A glutamate sits on a loop of the DNA breaking-rejoining protein from Segatella salivae, offering a negative charge beside strands dotted with isoleucine, valine and threonine. This protein, possibly one domain of a larger one, is our target, and the binder is a nanobody. All structures and changes in binding here are computed, and none is confirmed by measurement.

Target: MNKYILQKSSTRPNGWVLTDRENGIVITFDEGLFNESQNVTPLEDVSHTPQELARIMREMGEWVARYHGAICFKDTFVFEFSEDESELHLVRTKPPRWRLVLNRGEFDNIKLATSLRKAAEFLTKKVR

Starting nanobody: EVQLVESGGGLVQAGGSLRLSCVASGIIVEDSILAWYRQPPGNERDWVATIVKDWTRYADSVKGRFTVSRDNAKNTLYLQMNSLEPEDTATYYCWDLLSKIWGQGTLVTVSS

In silico complex, binder last:
Amino acid sequence: MNKYILQKSSTRPNGWVLTDRENGIVITFDEGLFNESQNVTPLEDVSHTPQELARIMREMGEWVARYHGAICFKDTFVFEFSEDESELHLVRTKPPRWRLVLNRGEFDNIKLATSLRKAAEFLTKKVR
Amino acid sequence: EVQLVESGGGLVQAGGSLRLSCVASGIIVEDSILAWYRQPPGNERDWVATIVKDWTRYADSVKGRFTVSRDNAKNTLYLQMNSLEPEDTATYYCWDLLSKIWGQGTLVTVSS
Repeated sequence: MNKYILQKSSTRPNGWVLTDRENGIVITFDEGLFNESQNVTPLEDVSHTPQELARIMREMGEWVARYHGAICFKDTFVFEFSEDESELHLVRTKPPRWRLVLNRGEFDNIKLATSLRKAAEFLTKKVR
Repeated sequence: EVQLVESGGGLVQAGGSLRLSCVASGIIVEDSILAWYRQPPGNERDWVATIVKDWTRYADSVKGRFTVSRDNAKNTLYLQMNSLEPEDTATYYCWDLLSKIWGQGTLVTVSS
């Protein structure tokens, strides 16, 4: 089961709400501004040490960036995994929008390094 | 403006059931983090239950007896209360976490 719930905010235009079901922590943020605009709210009867909260927030950020990086960052290009984990994508988040599959199937360090090198080559070639 | 309006409270015998409703305006219930609280006579408000999308949390005192749900078409939050006990006597409130708005409350009285 997915321990994270991501939903649009009911109260803020372009706002998002990320809930960690296991740790009872809610992060709200503005689209494109995850790191700059987040506010953190524990659910009722939830208490964490500062060290635990920092770990929880880091893991929440890693998850949302992994599958939903396009709503998290201002960057024109982001990486996302497909929902079934079978693909790594490079996503252009602004027009002309597109999605490039960098890898399919089983991941390992060599495949990940190859995917990152391909992305770097793609990005640097267009600077002309 | 966010408004939450509870209804469905009343007098019920121990062991009985009630369903409370909380009709929302100014927010979309499907996209909200909503909770039920209760305030027993002469006491502070106690958390009862929270719903986030399809996930629900309950205070230990009501687990297995109370069920929170919503009807997105009616923009309404529900609390189904079964196997009621006299200690469940309280004014019940709905609350929206993001807007921090409370409803007016609905009184539930459970007699022996």

Numbering runs sequentially along each chain, with no antibody scheme. Replacements are always in the nanobody, and the residues they contact are the target's. Each mutant is built from and compared with the reference, the best design so far.

Is binding impaired by K53D/W55N/L98F? In CDR2, K53 rests on target I5 and Q7, and W55 on I5, R21 and L43, while L98 in CDR3 meets V17. Yes, severely, the prediction says. No reliable pose emerges, perhaps because two small polar residues cannot cover the greasy I5.

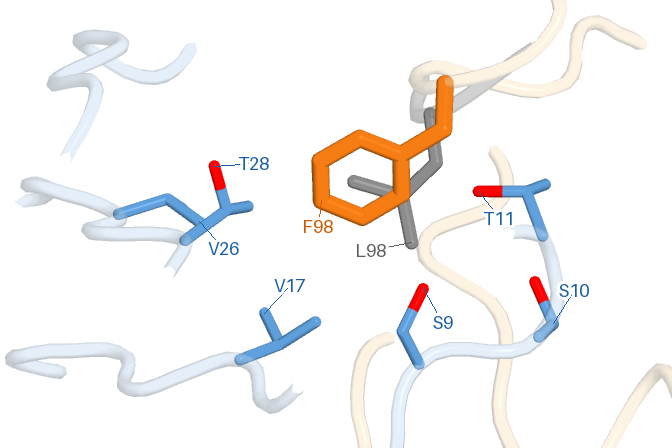
L98F laid onto the reference pose near target V17, V26 and T28, with the old side chain gray, the new one orange and target residues blue. The close-ups each come from a single predicted structure, whose polar contacts are dashed; the text counts only contacts that most of the models share.

Is the effect of S32N/L98D on affinity positive, negative, or null? S32 in CDR1 hydrogen-bonds to target S10, and L98 lies against V17. Negative, as modelled. The pose is uncertain, though a charge beside valine is a plausible cost.

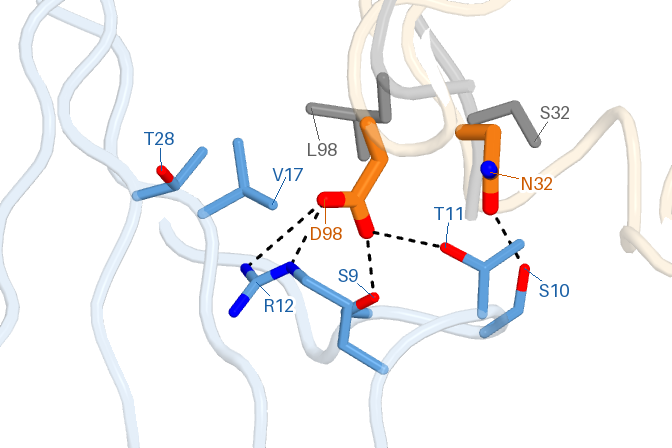
L98D and S32N with target S9, S10, T11 and V17.

Should we expect D31M/I33N/L98N to boost binding? In CDR1, D31 touches target S10 and bonds to Q7 through its backbone, and I33 sits on V26; L98 covers V17. No, expect a steep decline. The nanobody cannot be placed with confidence, possibly because two hydrophobic contacts turn polar at once.

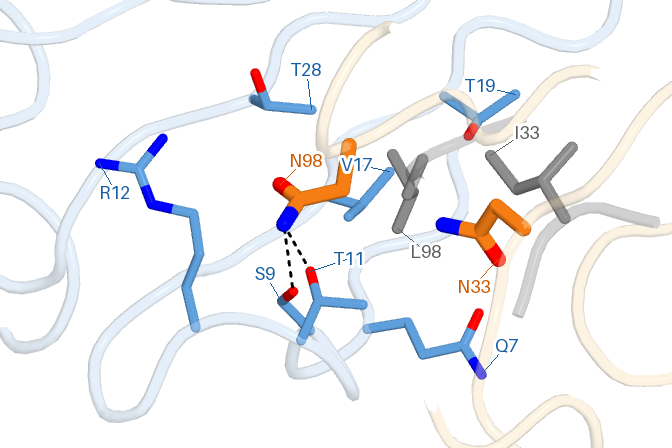
L98N and I33N with target Q7, V17, T19 and T28.

Is binding impaired by S32W/V52N/L98M? S32 bonds to target S10, V52 in CDR2 nestles against I5 and T19, and L98 meets V17. Yes, the predicted loss is large. With no dependable pose, we can only suspect that tryptophan crowds the loop or that asparagine suits I5 poorly.

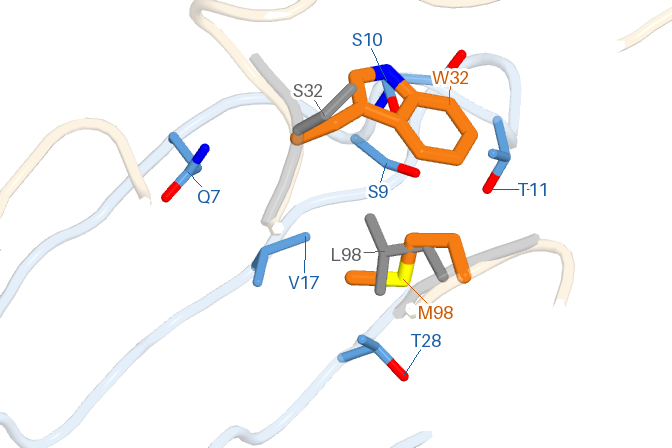
L98M and S32W laid onto the reference pose near target S10 and V17.

Is the effect of W55Y/R57S positive, negative, or null? W55 spans target I5, R21 and L43, while R57, also in CDR2, lies along L43 and bonds to the backbone of E44. Strongly negative in the prediction. No convincing complex forms, and shrinking both side chains probably leaves L43 exposed.

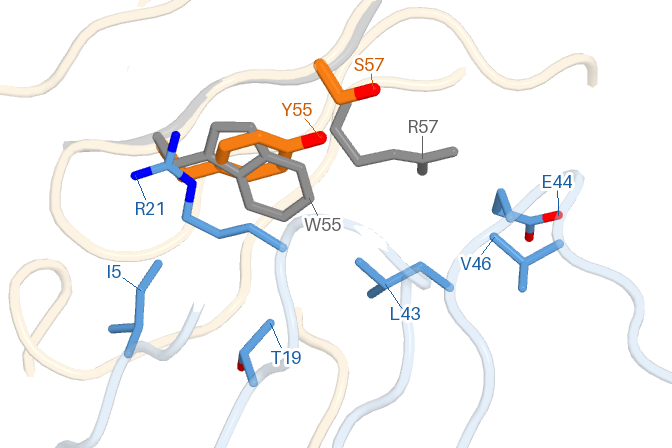
W55Y and R57S laid onto the reference pose near target I5, R21, L43 and E44.

Should we expect S32A/L98Q to boost binding? The original residues supply a hydrogen bond to target S10 and a contact with V17, respectively. Yes, a boost is likely, and this mutant becomes the reference. A32 only grazes Q7 and S10, but Q98 keeps the V17 contact and bonds to S9 and S10, including the S10 backbone. Glutamine seems long enough to serve both strand and loop, although alanine may share the credit.

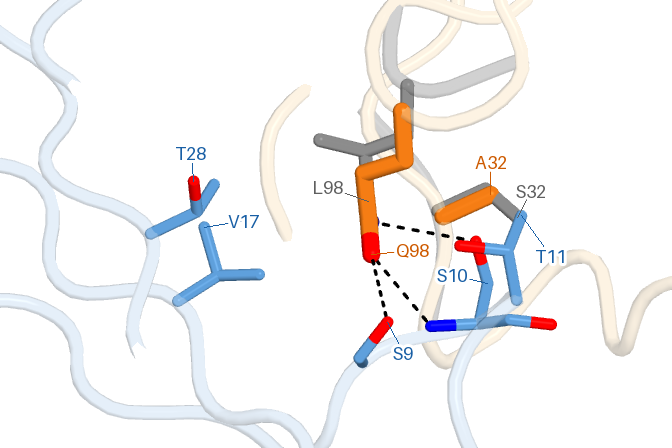
L98Q and S32A with target S9, S10 and V17.

Is binding impaired by G26Y/I33V/K100V? G26 in CDR1 brushes target S10, I33 sits on V26, and K100 in CDR3 skims T41. Yes, heavily, according to the model. There is no trustworthy pose to explain it, but valine may fall short of V26, or the loop may need its flexible glycine.

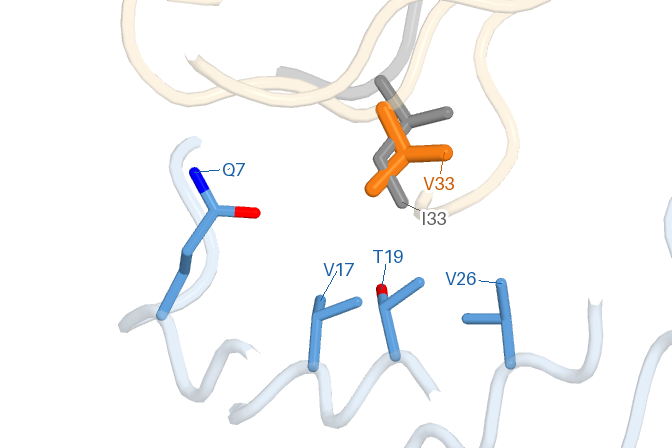
I33V with target V17, T19 and V26.

Is the effect of D31T/D54E/D96N positive, negative, or null? D31 engages target Q7 and S10, D54 in CDR2 has no lasting partner, and D96 in CDR3 just reaches S10 and T11. The computed effect is sharply negative. The pose becomes unreliable, and the old contacts do not explain why such modest changes cost so much.

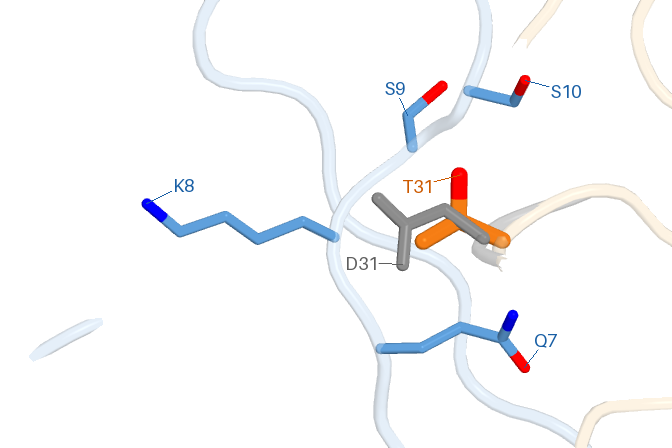
D31T with target Q7, K8, S9 and S10.

Should we expect A35K/L97I to boost binding? A35 in CDR1 hardly touches target E44, and L97 in CDR3 rests on T41. No, expect a decline. K35 forms a salt bridge with E44 and bonds to the L43 backbone, while I97 meets T41 and L43. However, the nanobody's framework residues Y37 and W47 lose their hold on E44, so the new bridge may simply displace better contacts.

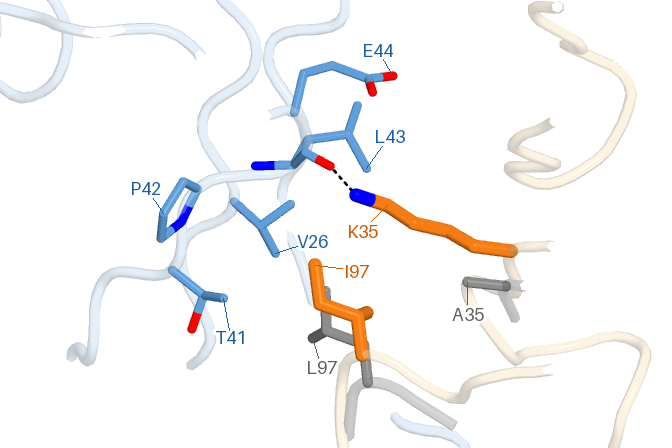
L97I and A35K with target T41, L43 and E44.

Is binding impaired by D31N/Q98L/S99N? D31 contacts target Q7 and S10, Q98 bonds to S9 and S10 while covering V17, and S99 in CDR3 grazes T11. Not at all; predicted binding is enhanced, and all three carry forward into a new reference. N31 keeps the Q7 bond, lies along K8, S9 and S10, and bonds to the S9 backbone. L98 covers V17, T28 and T41, while N99 stays peripheral.

Elsewhere in the nanobody, I27 meets target T11, I28 pairs backbones with S10, and T50 settles on E44, although Y37 loses its E44 bond and K53 leaves Q7. A plausible reading is that CDR1 now holds the serine loop, freeing position 98 for hydrophobic packing.

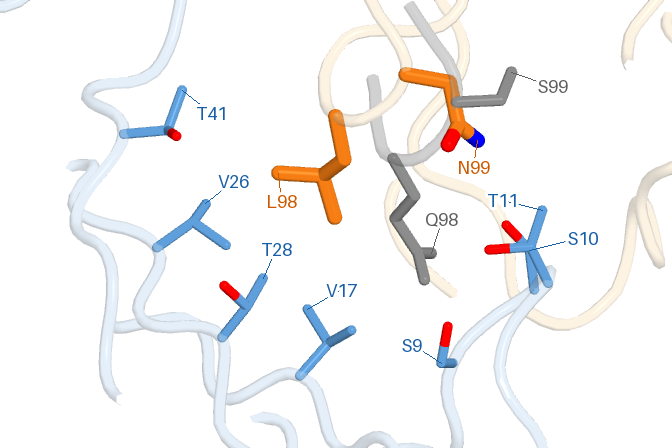
Q98L and S99N with target S10, T11, V17, T28 and T41.

Is the effect of T50A/L98I positive, negative, or null? T50 in CDR2 touches and hydrogen-bonds to target E44, and L98 spans V17, T28 and T41. Negative, by a wide predicted margin. A50 has no stable contact, I98 keeps only T28, and the nanobody's R57 loses L43 and its bond to the E44 backbone. Both the missing hydroxyl and isoleucine's different branching could contribute.

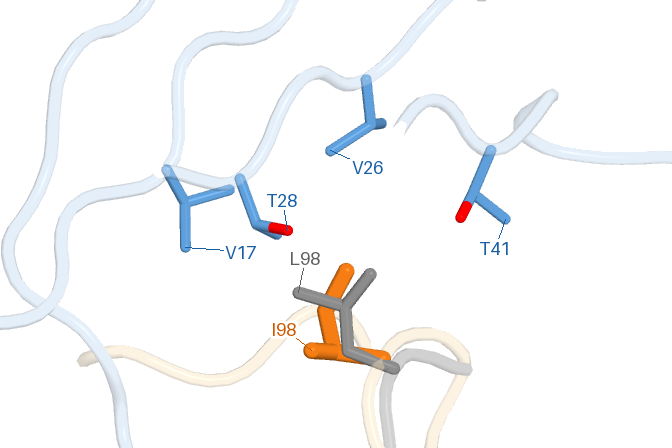
L98I with target V17, V26, T28 and T41.

Should we expect K53T/L98Y/N99Y to boost binding? K53 leans on target I5, L98 fills the space by V17, T28 and T41, and N99 skims S10 and T11. No, expect a large drop. No credible pose is found; two neighboring rings may be too bulky here.

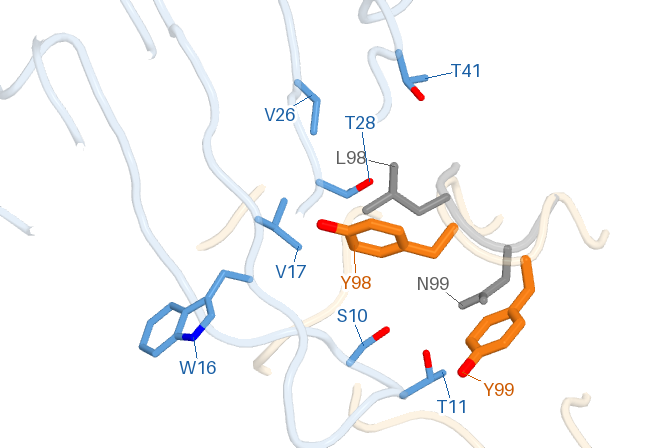
L98Y and N99Y laid onto the reference pose near target S10, T11, V17 and T28.

Is binding impaired by I28L/L97I? I28 in CDR1 shares a backbone hydrogen bond with target S10, and L97 sits on T41. Yes, impaired in the model. L28 loses that bond and I97 only brushes T41, L43 and E44, although the nanobody's Y37 regains its E44 bond. Even swapping isomers can apparently nudge a backbone out of position.

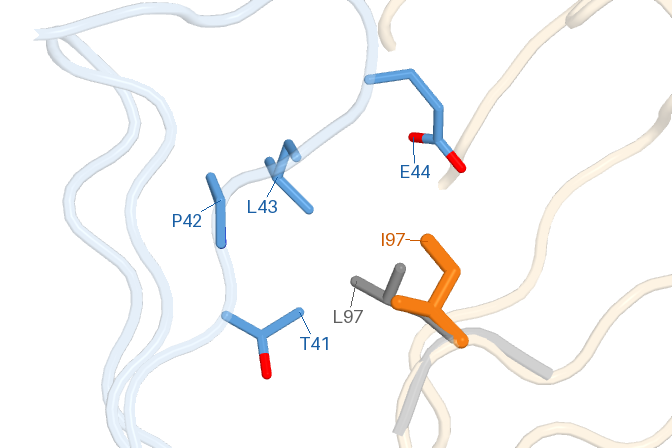
L97I with target T41, P42, L43 and E44.

Is the effect of N31V/A32L positive, negative, or null? N31 follows the target from Q7 to S10, which A32 touches only lightly. Very negative, as computed. The placement is uncertain, but larger or greasier residues probably fit this polar stretch badly.

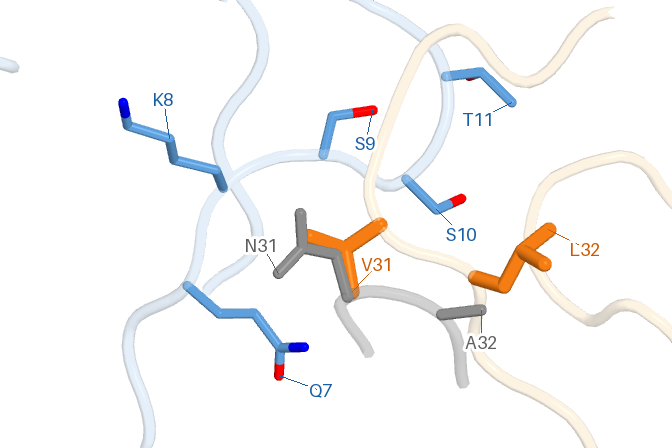
N31V and A32L laid onto the reference pose beside target Q7 through T11.

Should we expect N31S/W95Y/L98I to boost binding? N31 lines target Q7 through S10, W95 in CDR3 grazes E44, and L98 covers V17, T28 and T41. No, a decline is predicted. S31 keeps Q7 and S10 but loses K8 and S9, Y95 has no steady partner, and I98 again reaches only T28. The thinner packing seems to outweigh a new bond from the nanobody's W47 to E44.

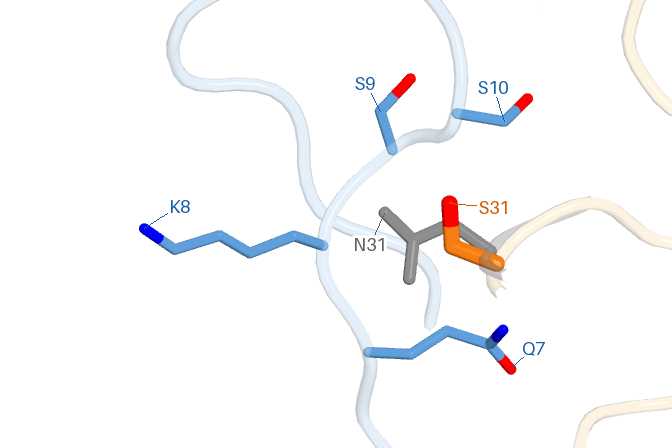
N31S with target Q7, K8, S9 and S10.

Is binding impaired by N31D/K53P? N31 bonds to target Q7 and the S9 backbone, and K53 rests on I5. Yes, the predicted damage is large, and no firm pose remains. Earlier references tolerate aspartate at 31, so proline distorting CDR2 is a suspect, though undoing N31 may also cost something.

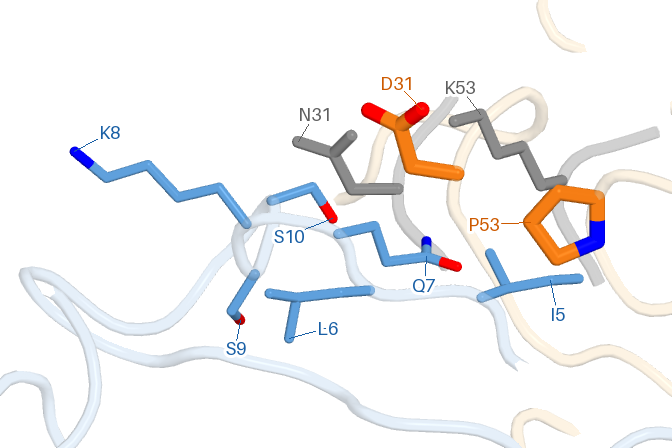
N31D and K53P with target I5 and Q7 through S10.

The best design overall is the D31N/Q98L/S99N mutant, which differs from the start by D31N/S32A/S99N, since position 98 returns to leucine. It is predicted to bind far better than the starting nanobody, with moderate confidence in its interface.

Final nanobody: EVQLVESGGGLVQAGGSLRLSCVASGIIVENAILAWYRQPPGNERDWVATIVKDWTRYADSVKGRFTVSRDNAKNTLYLQMNSLEPEDTATYYCWDLLNKIWGQGTLVTVSS

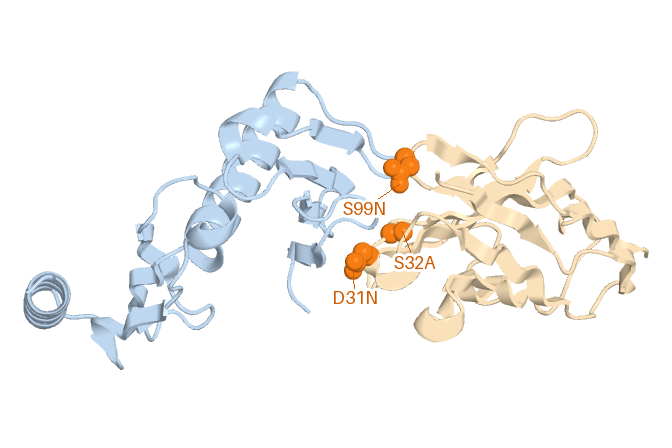
The final complex, with the target pale blue, the nanobody pale orange and the side chains that differ from the start as orange spheres.

What does this target want? Since every mutant combines replacements, preferences at single positions are inferences. Along target Q7 to T11, the predictions favor a close-fitting CDR1, with I28 and N31 making backbone hydrogen bonds and a small residue at 32. Across the strands they favor hydrophobic cover: nanobody I33 on target V26, V52 and W55 on I5, L97 on T41, and L98 on V17, T28 and T41. Glutamine also serves at 98, where it can reach the serine loop. Target E44 is best met by the T50 hydroxyl and an R57 salt bridge, with Y37 and W47 alongside.

The predictions argue against short polar residues on the hydrophobic patches, extra bulk at 32 or 98, isoleucine at 97 or 98, and a new salt bridge that comes at the expense of existing contacts.